Designing a nanobody against a four-helix bundle protein from Bacteroidota

Target sequence: MLNLSHKKLIAWQRAIEFLPVLYQLAEKLPNEERYNLVSQMKRAGLSVSNNLAEGSSRKSKLEKNRFFEIACSSLVEIDNCIEASLILKFLSKNDINNAETKLEEMFKLISGLIASNNK

Starting nanobody, numbered sequentially along the chain: QVQLVESGGGVVQPGRSLRLSCAASGSTSNIILMGWYRQAPGKQRELVASIFSINGYTNYADSVKGRFTISRDNSKNTMYLQMNSLKPEDTAVYYCYALQEEDDDEGEMEVTLYWGQGTQVTVSS

Here is the predicted structure of the unmutated complex.
Amino acid sequence: MLNLSHKKLIAWQRAIEFLPVLYQLAEKLPNEERYNLVSQMKRAGLSVSNNLAEGSSRKSKLEKNRFFEIACSSLVEIDNCIEASLILKFLSKNDINNAETKLEEMFKLISGLIASNNK
Amino acid sequence: QVQLVESGGGVVQPGRSLRLSCAASGSTSNIILMGWYRQAPGKQRELVASIFSINGYTNYADSVKGRFTISRDNSKNTMYLQMNSLKPEDTAVYYCYALQEEDDDEGEMEVTLYWGQGTQVTVSS
């Protein structure tokens, strides 16, 4: 396993720490959702860290931000999956408190990375 | 496959200490994050503490900050949770977890999440 610079990013570390939270939340969904909402949530969760790693490997700030913006879009996708799960009554508001807090933190961190590159 | 075995739980009086251990065995290369969750009766699992393998960065729940310390002995593939100044609200089943990174053929990160079976900690007079 390579020791690459993205592993020092706070945003990447938070995205990795979020995966246990997201996976436990997905486990509360019905088995019928295994190839639907469950799959989409887990895939979007991995996409956050993957795009942070990809952006970190790029040389230009413009290219870095293209990937960091995809990471932000993946956070929005997770939020939408959670909202759909609330609407369909697969989850309750009490189930999502920890995930909600971590999504907000990640969104701020990645937005800060994008802003710092726009200087 | 990774197997996680917790130990060190028990019944203690408030104010006392316990040290939990989590031994990892099997194919343990590329474990990037280890930590502890806990679940009290009628509540959801909550994060207690985590530690990254690459740089030892730690994170703690506010409710345990300053009282609990997570550490890792890489030579033994064992993680520890030192729990000081225990309170009745710390009563829970404590679960060790590990996140293992695997690369696919295209170099994209894939992860597998492992859980231990849990160890009971009871803080009561």

All structures and binding changes here come from computation, not experiment.

Round 1. Would serine in place of the binder's Ile54 hurt its grip on the target? Result: No, it is predicted to improve it. In CDR2, isoleucine rests against the target's Asn3 and Lys7, which serine only grazes. Elsewhere, binder Val111 picks up a contact with target Tyr23. A small polar group may suit this polar spot better than a branched hydrocarbon. The swap is kept.

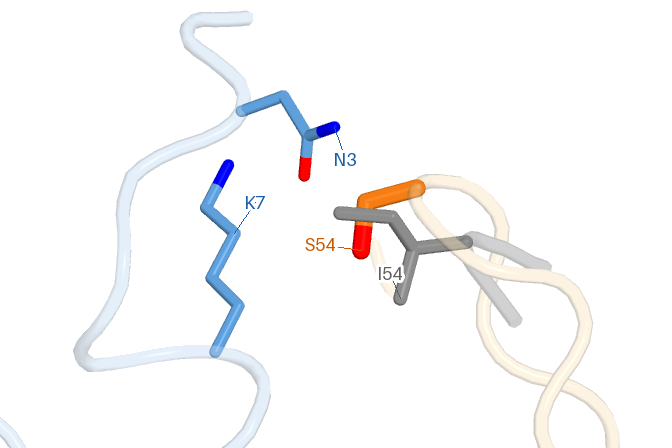
Serine in place of Ile54 near target Asn3 and Lys7, with the old side chain gray, the new one orange and target residues blue. These views use one predicted model apiece and draw its polar contacts as dashes; a bond that most other predictions lack is treated as absent in the text.

Round 2. What is the likely effect of alanine in place of both Val111 and Leu113 in the binder's CDR3? Result: Likely a large loss in binding. Valine lies against the target's Leu19, Tyr23 and Leu46, and leucine against its Pro20 and Tyr23. The variant has no reliable docked position, plausibly because two methyl groups cannot cover this hydrophobic patch. Both swaps are dropped.

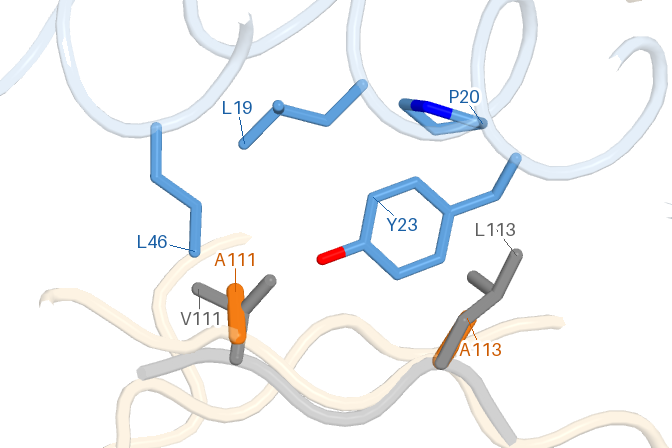
Alanine in place of Val111 and Leu113, laid onto the earlier design's pose, with target Leu19, Pro20, Tyr23 and Leu46.

Round 3. Are lysine in place of the binder's Tyr57 and threonine in place of its Glu102 likely to harm binding? Result: No, together they are likely beneficial. Tyrosine in CDR2 leans on target Gln13, and the flexible lysine keeps that contact while adding a hydrogen bond. Position 102 in CDR3 makes no lasting contact either way. The new bond may explain the gain, though neither swap is tested alone. Both are carried forward.

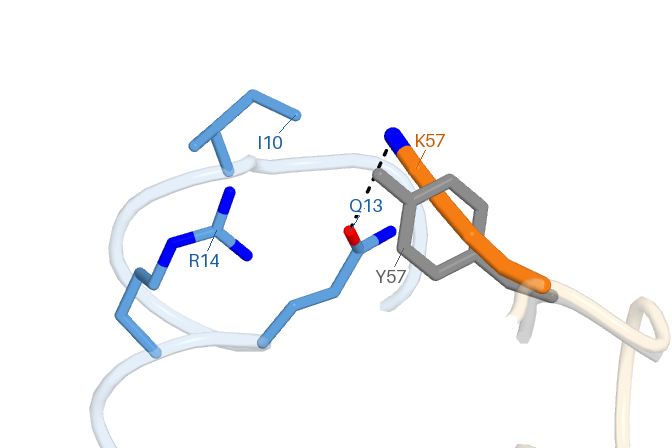
Lysine in place of Tyr57, with target Ile10, Gln13 and Arg14.

Round 4. With tyrosine in place of its Phe52, does the binder hold the target more tightly than the best design so far? Result: No, predicted binding is far weaker. This CDR2 phenylalanine sits against the target's Trp12, Gln13, Ile16 and Glu17. One added hydroxyl leaves the binder without a dependable pose, suggesting a snug site with little room for a polar tip. Phenylalanine stays.

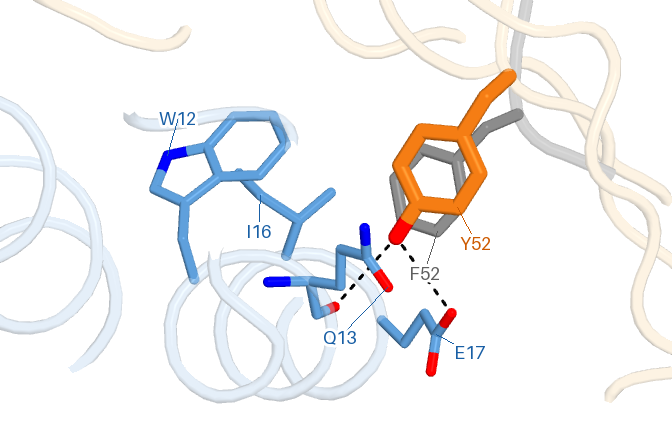
Tyrosine in place of Phe52, with target Trp12, Gln13, Ile16 and Glu17.

Round 5. Should arginine in place of the binder's Phe52, with histidine in place of its Met109, be considered a downgrade? Result: Yes, a steep predicted downgrade. Methionine in CDR3 touches target Ile16, and its backbone hydrogen-bonds to target Asn50. The variant cannot be placed with confidence. Both swaps put polar groups where nonpolar ones met Ile16, and either could be responsible. Neither is kept.

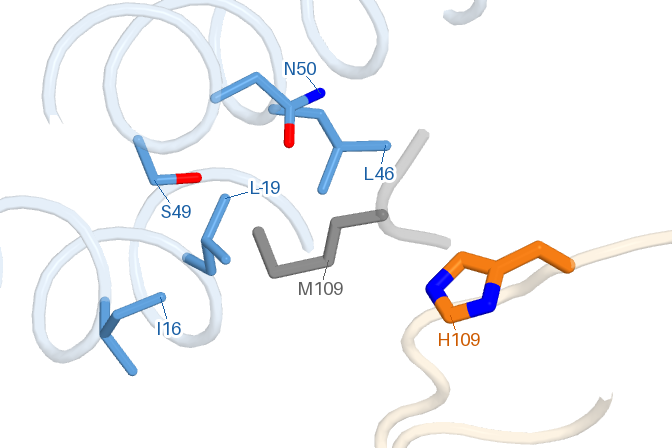
Histidine in place of Met109, laid onto the earlier design's pose, with target Ile16, Leu19, Leu46, Ser49 and Asn50.

Round 6. Which direction does binding move with isoleucine in place of the binder's Asn30 and leucine in place of its Met109? Result: Sharply downward, by prediction. In CDR1, position 30 loses a faint contact with target Met1. Leucine keeps the backbone bond to target Asn50 but meets Leu46 instead of Ile16. It may lack the reach of unbranched methionine, though the swap at 30 could also contribute. Both are discarded.

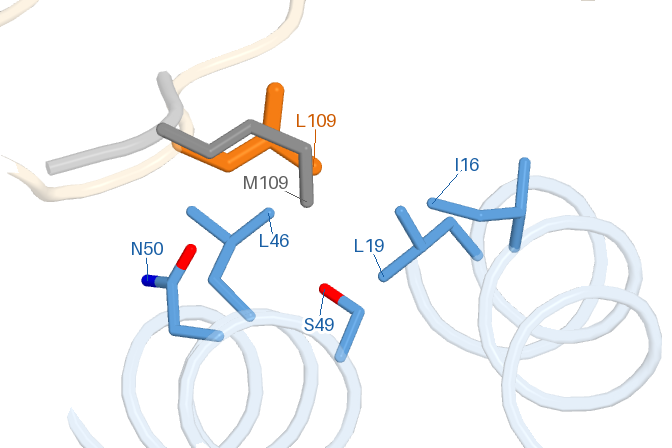
Leucine in place of Met109, with target Ile16, Leu19, Leu46, Ser49 and Asn50.

Round 7. Would histidine in place of the binder's Leu33 and phenylalanine in place of its Leu99 hurt its grip? Result: Yes, they are expected to weaken it greatly. Leu33 in CDR1 contacts the target's Ile16 and Glu17, while Leu99 in CDR3 meets its Leu19. No convincing complex emerges, perhaps because rigid rings fit poorly where leucines nestle against the helix. The leucines remain.

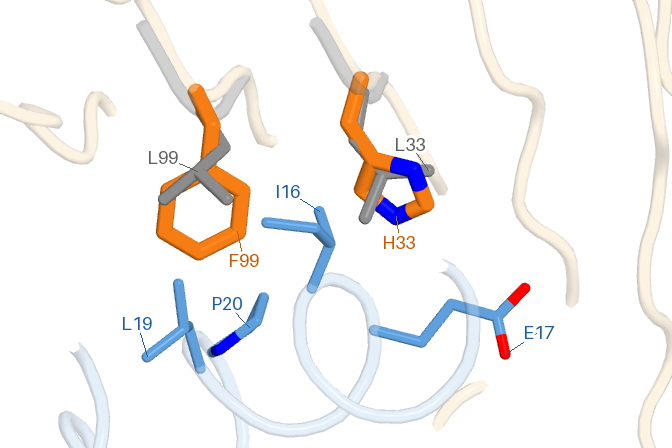
Histidine in place of Leu33 and phenylalanine in place of Leu99, laid onto the earlier design's pose, with target Ile16, Glu17, Leu19 and Pro20.

Round 8. What is the likely effect of tyrosine in place of the binder's Ser54 and aspartate in place of its Glu110? Result: Likely a gain in binding. Serine by now has no steady partner. Tyrosine lies against the target's Lys7 and Trp12, and hydrogen-bonds to the Lys7 backbone and to Gln13. In CDR3, glutamate skims target Leu46, and aspartate skims Leu46 and Tyr23. The contacts point to tyrosine, which offers both a broad ring and a polar group, but its share is not isolated. Both swaps join the best design so far.

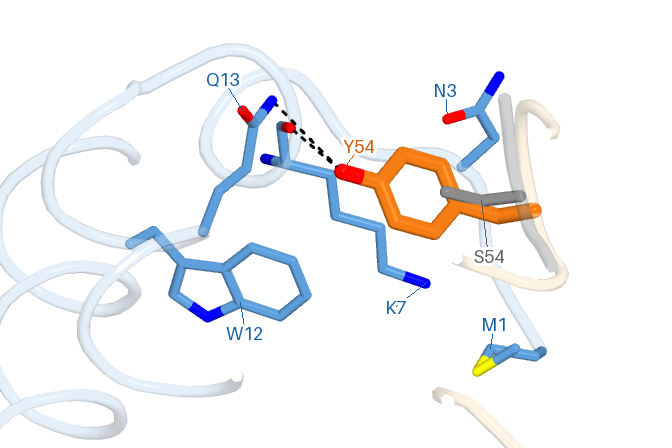
Tyrosine in place of Ser54, with target Met1, Asn3, Lys7, Trp12 and Gln13.

Round 9. Are lysine in place of the binder's Ile32 and arginine in place of its Asn59 likely to be harmful? Result: Yes, likely very harmful. Ile32 in CDR1 rests on the target's Met1 and Ile16, whereas Asn59 in CDR2 hardly reaches its Glu17. The variant's placement is uncertain. A charge against two hydrophobic residues is a plausible cause, although arginine may share the blame. Both swaps are dropped.

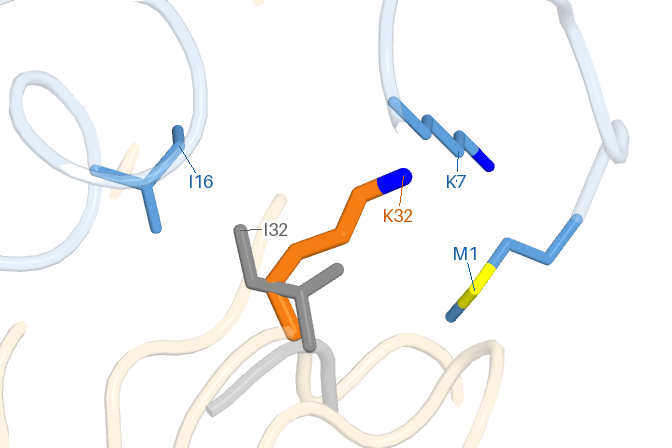
Lysine in place of Ile32, with target Met1, Lys7 and Ile16.

Round 10. With alanine in place of its Ile32 and leucine in place of its Val111, does the binder hold on more tightly? Result: No, modelled binding is much weaker, and no trustworthy pose is found. Alanine may leave a gap beside the target's Met1 and Ile16, while leucine may crowd the space valine fills among its Leu19, Tyr23 and Leu46. Staying hydrophobic is evidently not enough, and neither swap is kept.

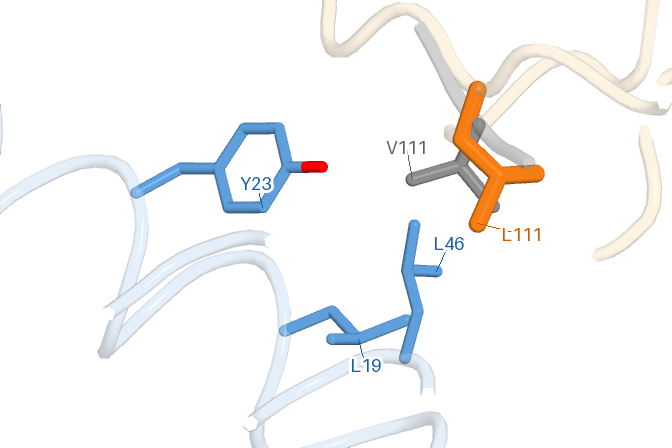
Leucine in place of Val111, with target Leu19, Tyr23 and Leu46.

Round 11. Do isoleucine in place of the binder's Glu108 and threonine in place of its Asp110 amount to a downgrade? Result: Yes, a large predicted one. Position 108 brushes target Asn50 before and after, and position 110 keeps a light touch on Leu46 but loses Tyr23. Elsewhere, binder Tyr37 stops resting on target Gln24, while binder Gln44, Arg45 and Asn59 gain contacts. These shifts do not explain so large a drop, though removing two negative charges from CDR3 may matter. Both acids stay.

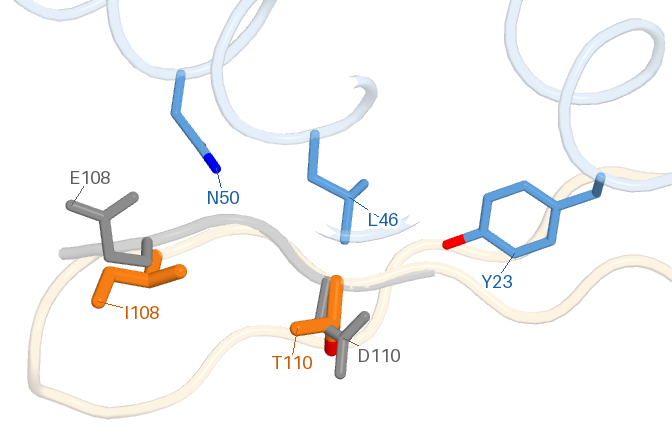
Isoleucine in place of Glu108 and threonine in place of Asp110, with target Tyr23, Leu46 and Asn50.

Round 12. Which way does binding move with leucine in place of the binder's Ile32 and aspartate in place of its Glu101? Result: It is predicted to stay about flat. Leucine loses target Met1 and only grazes Ile16, position 101 in CDR3 gives up a slight touch on Met1, and binder Lys57 no longer leans on target Gln13. These contacts appear to have some slack, perhaps because both swaps preserve the side chain's character. Without a gain, neither is adopted.

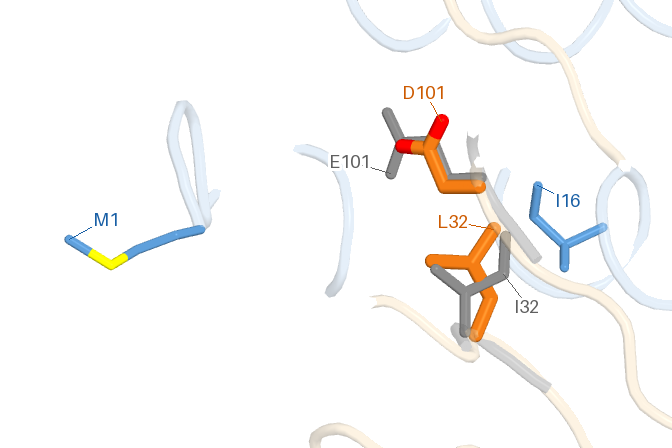
Leucine in place of Ile32 and aspartate in place of Glu101, with target Met1 and Ile16.

Round 13. Would glycine in place of the binder's Met109 and phenylalanine in place of its Leu113 hurt its grip? Result: Yes, they are predicted to weaken it severely, leaving no settled binding position. Glycine removes the side chain that reaches target Ile16 and may loosen the loop. Phenylalanine may be too bulky for leucine's place against the target's Pro20 and Tyr23. Both swaps are set aside.

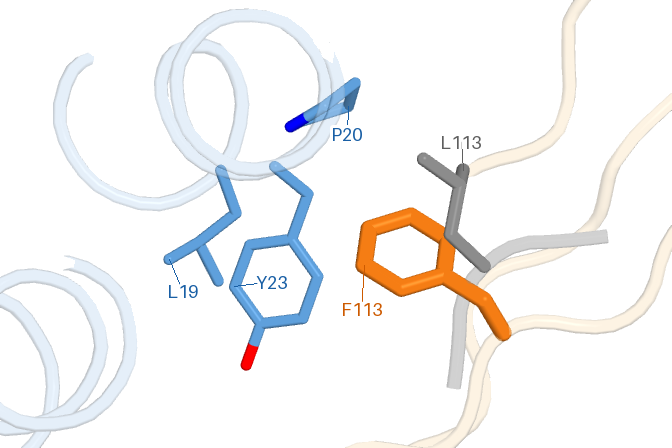
Phenylalanine in place of Leu113, with target Leu19, Pro20 and Tyr23.

Round 14. What is the likely effect of methionine in place of the binder's Ile32 and tyrosine in place of its Leu33? Result: Likely a heavy loss in binding. The original neighbors both press on target Ile16, and the variant does not dock convincingly. As in round 7, a ring at 33 may fit badly, but methionine's part cannot be separated. Neither is kept.

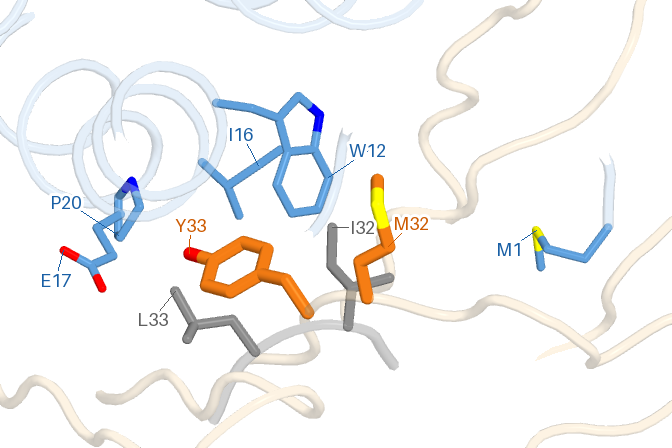
Methionine in place of Ile32 and tyrosine in place of Leu33, with target Met1, Trp12, Ile16, Glu17 and Pro20.

Round 15. Are threonine in place of the binder's Ile32 and proline in place of its Leu33 likely to be harmful? Result: Yes, likely very harmful, with the pose left in doubt. Both swaps shrink the nonpolar surface offered to target Ile16, and proline may also distort the backbone at the end of CDR1. The best design so far is unchanged.

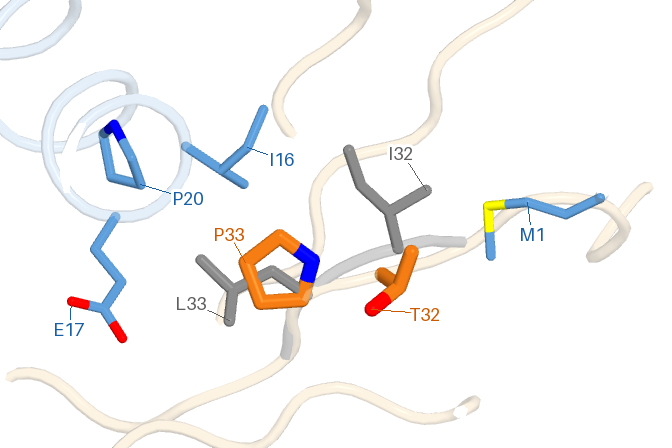
Threonine in place of Ile32 and proline in place of Leu33, laid onto the earlier design's pose, with target Met1, Ile16, Glu17 and Pro20.

Round 16. With threonine in place of its Ser50 and phenylalanine in place of its Asp110, does the binder hold on more tightly? Result: No, computed binding is far weaker. In CDR2, serine scarcely meets target Glu17, while threonine rests on it and adds a hydrogen bond. Phenylalanine finds no steady partner. Binder Gln44 gains contact with target Asp95, and binder Tyr37 again stops resting on Gln24. The contacts leave the drop largely unexplained, but as in round 11, an acid at 110 is lost. Both swaps are dropped.

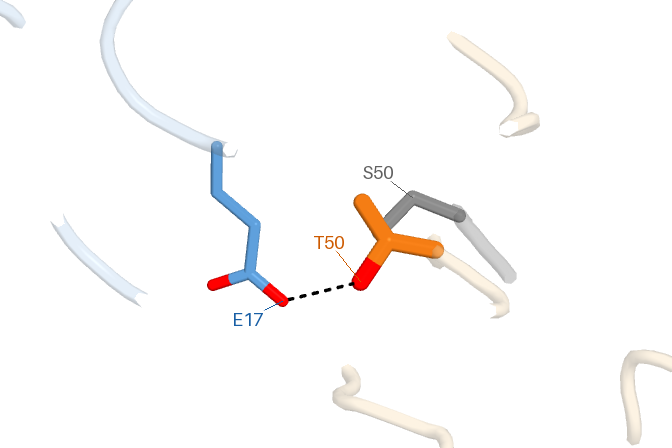
Threonine in place of Ser50, with target Glu17.

Round 17. Should glycine in place of the binder's Tyr54, with proline in place of its Met109, count as a downgrade? Result: Yes, a predicted downgrade. Glycine forfeits tyrosine's contacts with the target's Lys7, Trp12 and Gln13. Proline touches target Asn50 but loses the backbone bond to it, along with the Ile16 contact. Either loss could account for the decline, though the contacts do not say why it is milder than in round 6. Neither swap is kept.

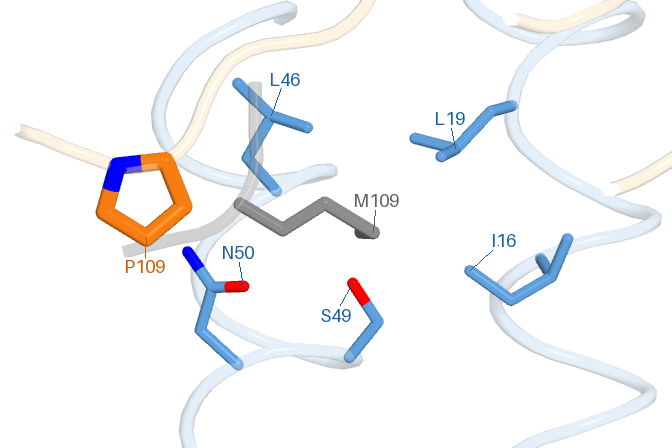
Proline in place of Met109, with target Ile16, Leu19, Leu46, Ser49 and Asn50.

Round 18. Which direction does binding move with tryptophan in place of the binder's Tyr97 and glutamine in place of its Met109? Result: Far downward, by prediction. At the base of CDR3, either ring rests on target Pro20. Glutamine only skims the target's Leu46 and Asn50, losing Ile16 and the backbone bond. New contacts from binder Arg45 to target Gln24 and binder Asn59 to target Glu17 do not compensate. The polar replacement for methionine is the likelier cause, though it is not tested alone. Both swaps are discarded.

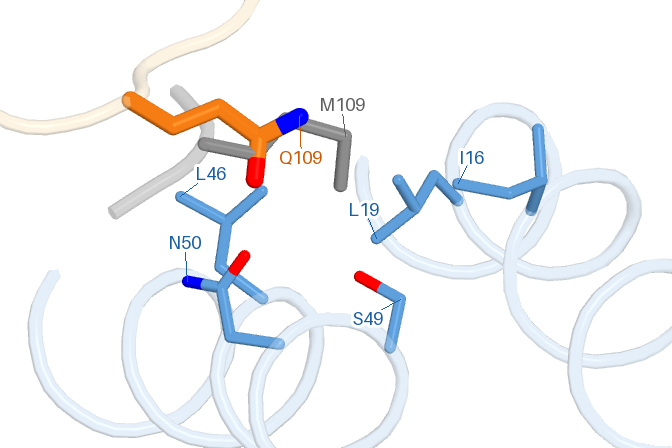
Glutamine in place of Met109, with target Ile16, Leu19, Leu46, Ser49 and Asn50.

The best design overall comes from round 8 and carries Tyr54, Lys57, Thr102 and Asp110. It is predicted to bind far better than the starting nanobody, with a confidently modelled interface.

Final sequence: QVQLVESGGGVVQPGRSLRLSCAASGSTSNIILMGWYRQAPGKQRELVASIFSYNGKTNYADSVKGRFTISRDNSKNTMYLQMNSLKPEDTAVYYCYALQETDDDEGEMDVTLYWGQGTQVTVSS

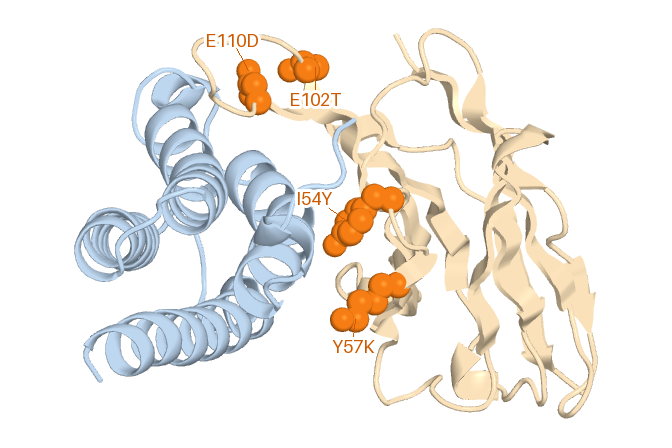
The whole final complex, with the target pale blue, the binder pale orange and side chains that differ from the start as orange spheres.

The predictions favor a binder that covers the target's helical patch of Ile16, Leu19, Pro20, Tyr23 and Leu46 with closely fitted nonpolar side chains. On the binder, that means phenylalanine at 52, isoleucine or possibly leucine at 32, leucine at 33, 99 and 113, valine at 111, and methionine at 109, where the backbone also bonds to target Asn50. Binder Tyr97 covers target Pro20, and the framework extends the interface, with Tyr37 and Trp115 on target Gln24 and Gln44 bonding to target Lys28 and Asp95.

The predicted gains come with changes in CDR2, facing the target's Lys7, Trp12 and Gln13. Here the favored side chains can both lie against the surface and hydrogen-bond: tyrosine at 54 and lysine at 57. An acid at binder position 110 also seems worth keeping, for reasons the contacts do not reveal.

The predictions argue against even an added hydroxyl on Phe52, against replacing Met109, and against shrinking, enlarging or adding charge to the nonpolar core. Most of that evidence comes from paired swaps, so it is firmer for the core as a whole than for any single position other than 52.